# Designing a minibinder against a Thermoproteaceae GINS protein

The target was a DNA replication complex GINS family protein from Thermoproteaceae.

Target sequence: MSSQGNEPTTPISESPLTPLEKLQLMVPGFRGYKVKDLIRQDDFLVRKAVTQLLEEARGIIEANEATIAQSNPFDPAIQQYEALLSELRKLISEVFNAPLGDSGMHDRFKVYPEDLERLVEYDLKLITTAKNILDLAKSGASPLNILNMVREARSYAYERQKLLMPEKLRT

Starting binder: MSSSRERRIDALRRSVIALADEAIRRAMRSGDVNGPAADRAVMLFRVLNILDELEEEEERRER

Structure prediction before any mutation:
Amino acid sequence: MSSQGNEPTTPISESPLTPLEKLQLMVPGFRGYKVKDLIRQDDFLVRKAVTQLLEEARGIIEANEATIAQSNPFDPAIQQYEALLSELRKLISEVFNAPLGDSGMHDRFKVYPEDLERLVEYDLKLITTAKNILDLAKSGASPLNILNMVREARSYAYERQKLLMPEKLRT
Amino acid sequence: MSSSRERRIDALRRSVIALADEAIRRAMRSGDVNGPAADRAVMLFRVLNILDELEEEEERRER
């Protein structure tokens, strides 16, 4: 059984663990970008884990909007939900569909050792923010509060992607 | 130097990497995080993990 039942009772963001150790707890199968030619593998696992959280959040948010629309289809909150869902769909696409680079898995994207540390930091910010988005959705938080976190996550996804692109494609 | 077994494991590993890369690209094009291409990628990652373990065992035997 592969479960997250051994997660610390303290929120991972407050843990004394290093960023890499925190990420290993949050992304199933993640091996730390350290094992041979596995950077693309770990990158995909991070993308998958983040996307699964965001899609779960999207489903909850869509259900919440539907409940409001059923009560009052002219409720002004519906427009807030539509704005949130639009941004969330963009985030999901940016996380999961972003290209891996200009060549196959055998060619490393041009990531220097110090850029790997930055990659881990953005991975952690992204997965943590995705988890917070899901938690807010579950708690029925205001669409505007969730939207702020979605916009923040989009900036993390953008910066993360810049680290993965070949140097000749960076501007 | 490396044995015939190590070279065969390494050749297989390179082939599995190519298949995993294709599965990743298909998953990302599809946008389906839980689709068959994503599942195939994760399964191929497990194969790569096993191959890494076999290479480590072979390296220990040759010391």

All structures and binding outcomes here were predicted by computation, and none was measured.

## The binder's loop and helix faces

The first mutant, R29->K/V33->E/V42->Y, probably bound much less tightly than the starting binder. Binder V33 had nestled against target K48, T51, Q52 and F96, whereas glutamate kept only K48. Y42 left target K48 for Q41 and F44, and K29 made no lasting contact. The binder also docked differently, perhaps because a charged side chain fitted poorly where valine had been.

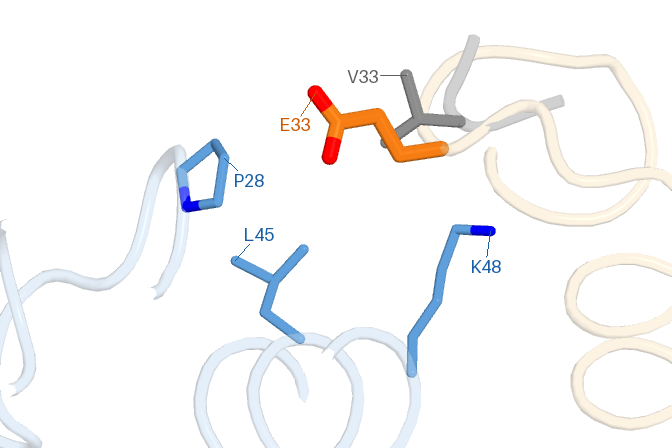
V33->E near target P28, L45 and K48, with the old binder laid onto the new pose, the old side chain gray, the new one orange and target residues blue. Here and below, any dashes link polar atoms that lie close in one sampled model; the discussion ignores those that don't recur across predictions.

Carrying D32->F/F45->M, the binder was probably far weaker than the parent sequence. Binder F45 had rested on target Q41, F44 and L45, while D32 only grazed target F96. The mutant could not be placed reliably. Flexible methionine may be a poor replacement for a flat ring, though the loop substitution could also be responsible.

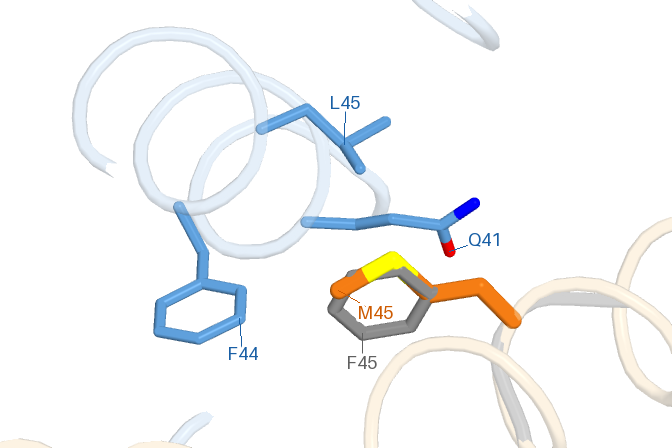
F45->M near target Q41, F44 and L45, with the mutant laid onto the earlier pose.

The predicted effect of I17->L/R25->H/E55->R on affinity was beneficial. Binder L17 leaned on target D37, which isoleucine had hardly reached, and H25 found target H106, while R55 stayed out of steady contact. Binder D21 gained a hydrogen bond to target Q41, and F45 traded target F44 for R31 and L38. The broader contact along helix 1 may explain the gain. This mutant became the parent sequence.

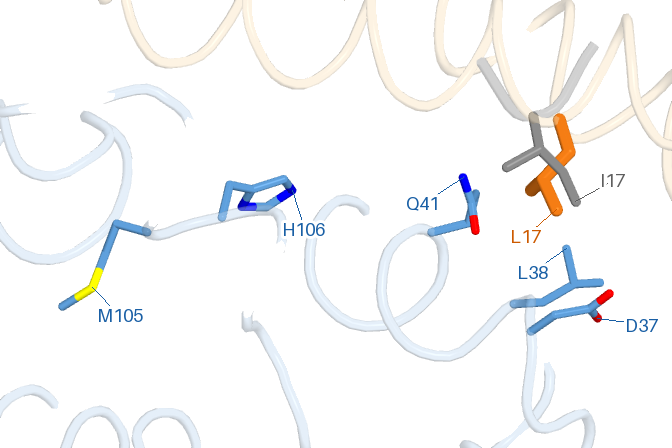
I17->L near target D37, L38, Q41 and H106.

## Around target R40 and L38

For D21->S/A27->V/L48->D, predicted binding deteriorated sharply, and no reliable complex emerged. Binder D21 had formed a salt bridge with target R40, A27 had lain against target F44, and L48 had brushed target L38. Lost charge pairing, crowding of the ring or an acid beside a leucine could each have contributed.

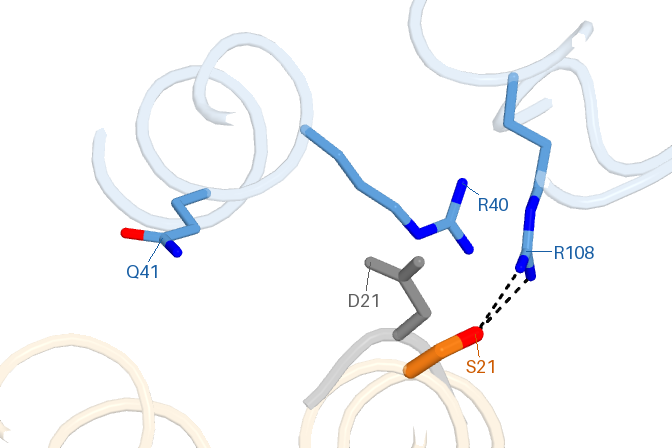
D21->S near target R40, Q41 and R108.

With D21->K/D32->R/N34->F, the binder was expected to hold the target far less firmly. Its placement was again uncertain. Lysine put a positive charge where binder D21 had paired with target R40, and phenylalanine could not reproduce the hydrogen bond from binder N34 to target Q52. The role of the charge reversal at binder position 32 was unclear.

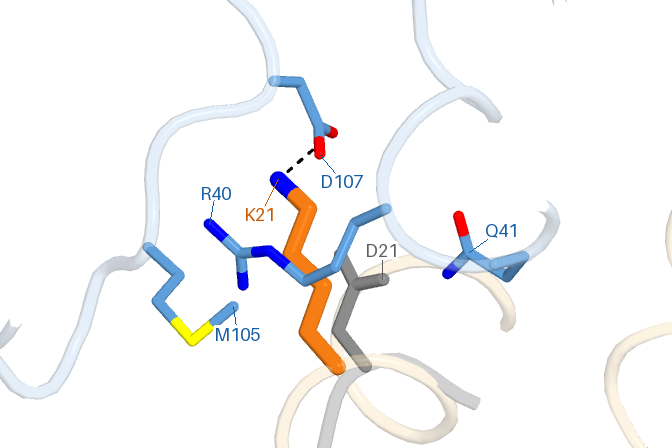
D21->K near target R40, Q41 and D107.

D21->L/L48->I probably left binding about as tight as before. Binder L21 still lay against target R40 but gave up the salt bridge and the hydrogen bond to Q41, while I48 settled onto target L38. The salt bridge therefore seemed dispensable, unless the new nonpolar contact offset its loss. The parent sequence was kept.

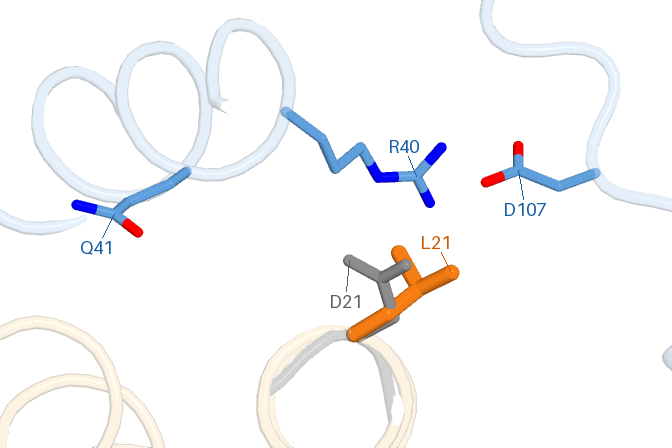
D21->L near target R40, Q41 and D107.

Carrying L17->V/N49->D, the design was probably a stronger binder than the parent sequence. Binder N49 had hydrogen-bonded to target R31, and aspartate turned this into a salt bridge, a plausible source of the gain. The smaller V17 left target D37 and only skimmed L38. Binder R13 now reached target L38, and F45 regained target F44 and formed a backbone hydrogen bond with R31, although binder D21 lost its hydrogen bond to target Q41. Both substitutions were carried forward.

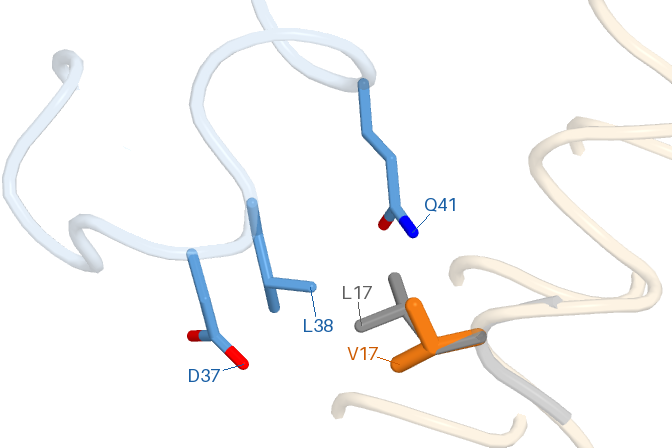
L17->V near target D37, L38 and Q41.

The expected effect of G31->Q/V42->D/D52->W on affinity was strongly detrimental. Binder D42 formed a salt bridge with target K48, where valine had simply packed, and W52 spread over target V35, D37 and L38, much of it beyond the aspartate's reach. Q31, like the glycine, barely met the target. These contacts did not explain the decline. The binder's loop may have needed glycine's flexibility, or D42 may have been costly to shield from water.

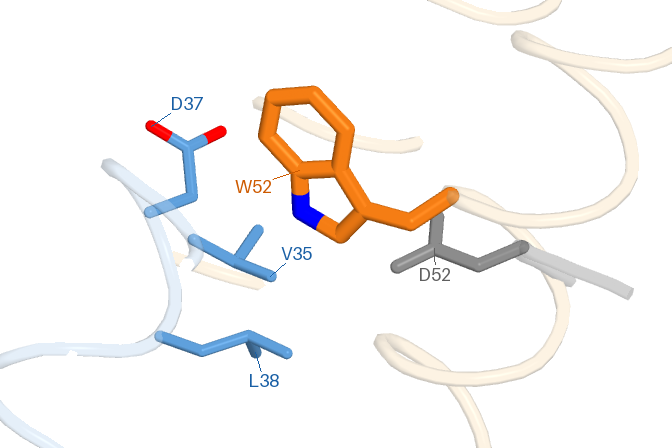
D52->W near target V35, D37 and L38.

## The surface around target F44

For M28->N/A38->L, modelled binding fell far below that of the parent sequence. Binder M28 had covered target F44, R47, N97 and A98, whereas asparagine hydrogen-bonded to R47 and touched L100. Leucine at binder position 38 pressed on target F44, K48 and F96, where alanine had made only glancing contact. Binder I24 and V33 each lost some packing, suggesting that the added bulk wedged the surfaces apart.

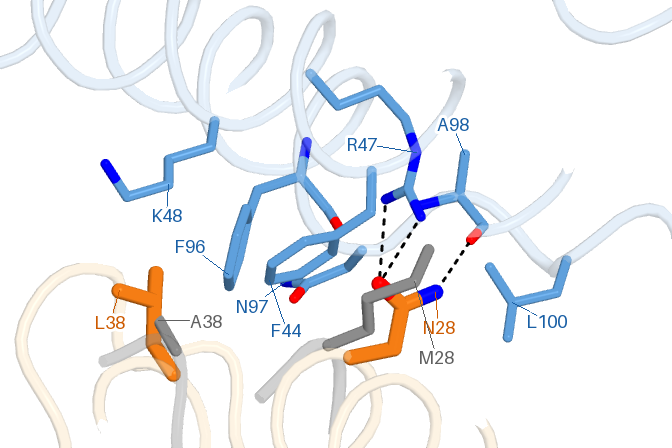
M28->N/A38->L near target F44, R47, K48 and F96.

With A41->V/F45->Y, the binder was predicted to grip the target much less firmly. Binder V41 touched target F44 as alanine had. Y45 hydrogen-bonded to target D42, but lost target F44 and the backbone hydrogen bond with R31, and binder M28 slipped off target F44 and R47. Either enlargement could have disturbed the fit around the target's ring.

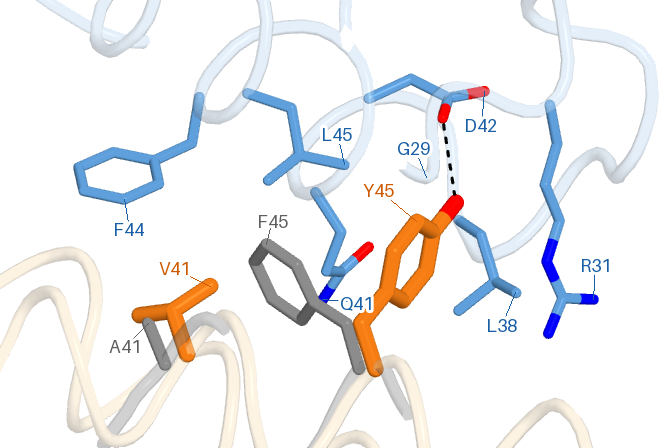
A41->V/F45->Y near target R31, D42, F44 and L45.

R13->H/D32->N/F45->L probably weakened binding greatly. Binder H13 lost arginine's salt bridge with target D37, while N32 remained marginal beside target F96. Leucine at binder position 45 kept target Q41 and L45, but neither F44 nor the backbone hydrogen bond with R31. A salt bridge from binder D52 to target R31 apparently could not make up for these losses.

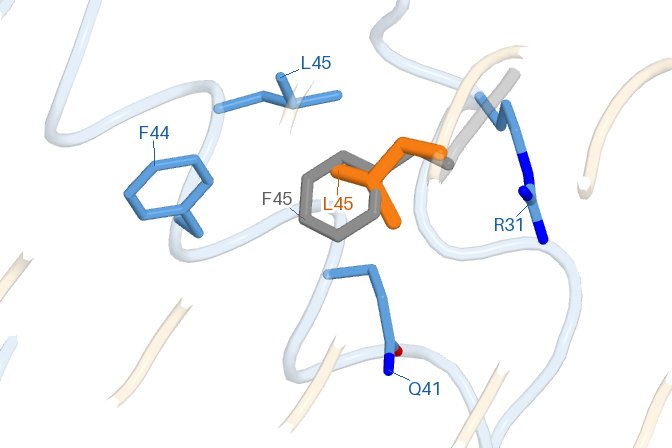
F45->L near target R31, Q41, F44 and L45.

Carrying M28->S/N34->D, the binder was probably no different in strength from the parent sequence, which was retained. Binder S28 replaced methionine's broad packing with a hydrogen bond to target R47, and D34 preserved asparagine's hydrogen bond to target Q52. Since a small polar residue seemed acceptable at binder position 28, A38->L became the likelier cause of the earlier decline with M28->N.

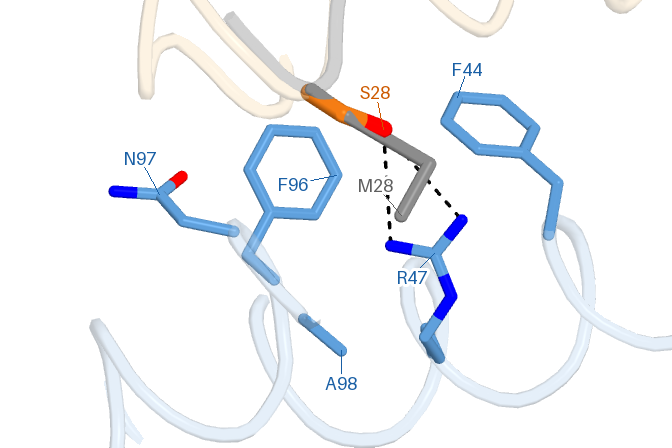
M28->S near target F44, R47 and N97.

The computed effect of M28->Q/L48->I on affinity was favorable. Glutamine, similar in length to methionine, kept binder position 28 against target F44, and its amide hydrogen-bonded to the backbone of target F96. Binder I48 made fuller contact with target L38 than leucine had, and binder V17 also closed onto that residue. L48->I had earlier been part of a neutral pair, which hinted at a role for Q28 without isolating it. This mutant became the parent sequence.

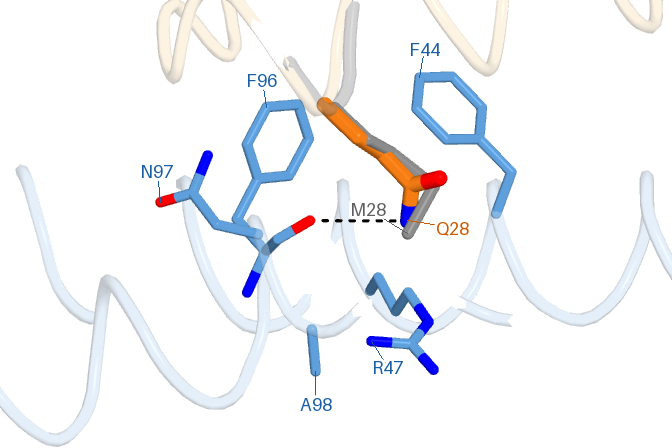
M28->Q near target F44, R47 and F96.

For A38->G/F45->I, predicted binding dropped steeply. Binder I45 touched target Q41 and L45 but lost F44 and the backbone hydrogen bond with R31. G38 scarcely met the target, and glycine may have loosened helix 2. Binder Q28 also lost its hydrogen bond to target F96.

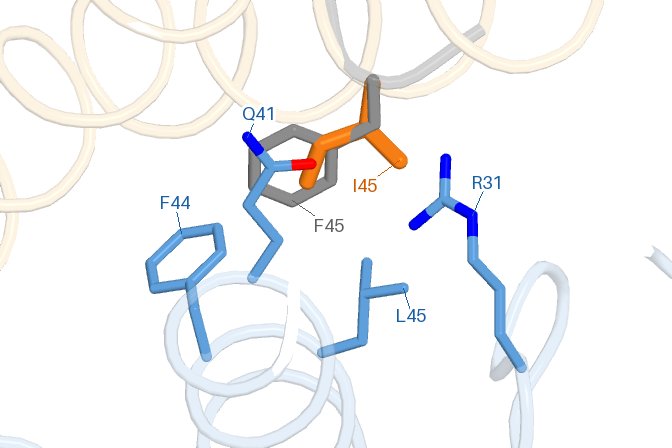
A38->G's companion substitution, F45->I, near target R31, Q41, F44 and L45.

With R13->Y/F45->I, the binder was expected to hold the target less firmly. Binder I45 lost the same contacts as before, and Y13 gave up the salt bridge with target D37, merely brushing V35 and L38. The decline was milder than with A38->G/F45->I, suggesting that the glycine had carried a cost of its own.

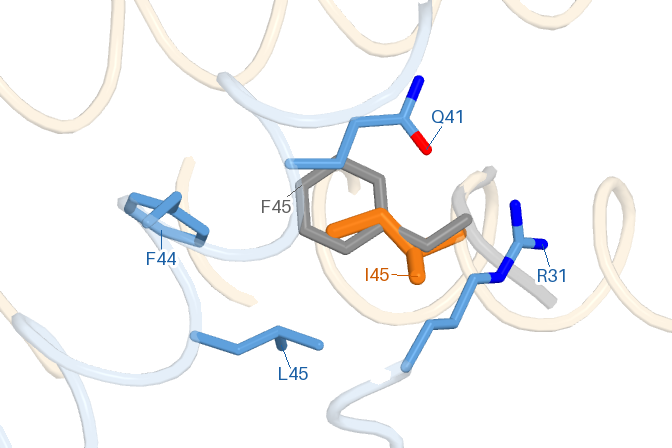
F45->I near target R31, Q41, F44 and L45.

D32->E/A41->V probably left the binder much more loosely bound. Binder E32 still only grazed target F96, and V41 still met target F44. Binder R13 lost target L38 while D21 regained a hydrogen bond to target Q41, small changes that hardly explained the outcome. A41->V had now appeared in two much weaker mutants, so a branched side chain may have crowded the ring, although the loop substitution could not be excluded.

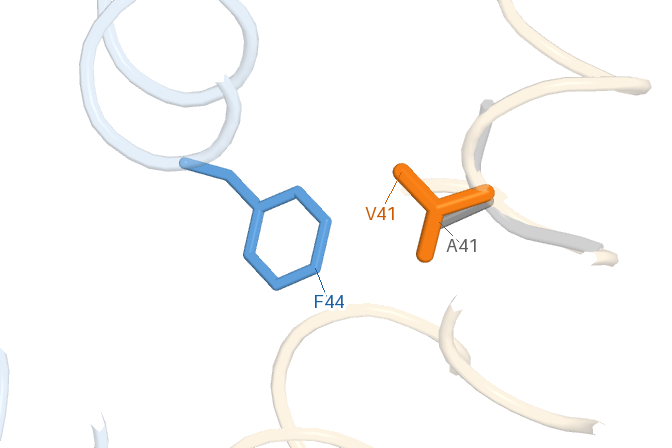
A41->V beside target F44.

Carrying A27->E/F45->R, the design was probably a far weaker binder than the parent sequence, and it had no dependable docked position. Binder A27 and F45 had both lain against target F44. Charged replacements would be costly to bury there, and the arginine might also have been repelled by target R31.

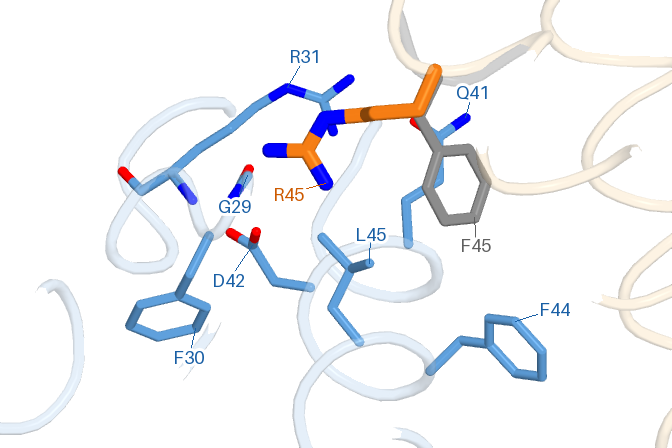
F45->R near target R31, Q41, F44 and L45, with the mutant laid onto the earlier pose.

The predicted effect of V17->I/I24->Y on affinity was detrimental. Binder I17 touched target L38 as valine had. Y24 kept isoleucine's contacts with target R40 and F44 and hydrogen-bonded to D102, but lost Q41. Binder A41 came away from target F44, and R13 from target L38, suggesting that the larger side chains disturbed the close fit.

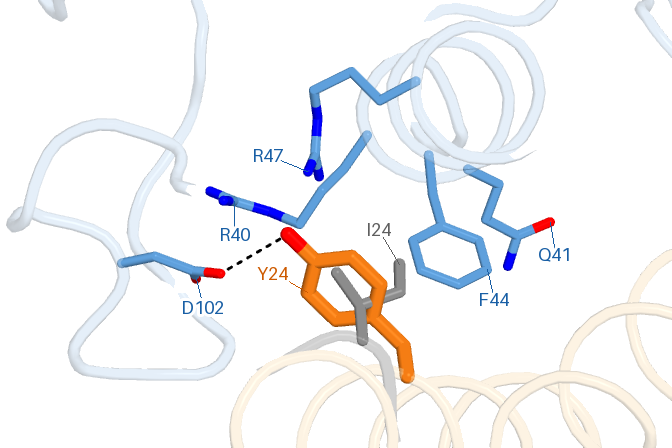
I24->Y near target R40, Q41, F44 and D102.

## The whole interface

The best design was the mutant that introduced M28->Q/L48->I. Relative to the start, it carried I17->V/R25->H/M28->Q/L48->I/N49->D/E55->R. It was predicted to bind far better than the starting binder, with a confidently modelled interface.

Final binder: MSSSRERRIDALRRSVVALADEAIHRAQRSGDVNGPAADRAVMLFRVIDILDELREEEERRER

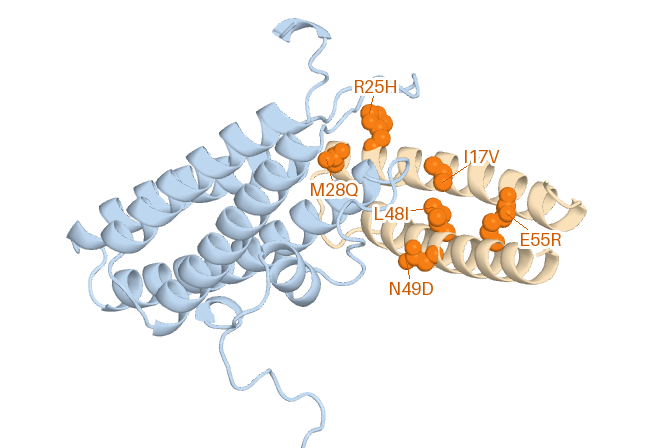
The final complex, with the target pale blue, the binder pale orange and side chains that differ from the start as orange spheres.

The predictions favored a snug, largely nonpolar enclosure of target F44 by binder I24, A27, Q28, A41 and F45. Every mutant that replaced binder F45, or the alanines at 27, 38 and 41, was predicted to bind more weakly. Substitutions always came in groups, so these preferences remain inferences. Binder position 28 was more tolerant, with glutamine offering both packing and a hydrogen bond to the target backbone.

Around this center, the predictions favored compact hydrophobic residues: binder V17 and I48 on target L38, V42 on target K48, and V33 on the patch including target F96. They also favored complementary polar groups, with binder R13 facing target D37, D49 facing target R31, and N34 or D34 facing target Q52.

The predictions argued against extra bulk or buried charge beside target F44, and against glycine at binder position 38. Changes to the binder's loop at G31 and D32 also appeared only in much weaker mutants, although those residues hardly touched the target. A new salt bridge or hydrogen bond did not ensure better predicted binding, particularly when the packing around target F44 was disturbed.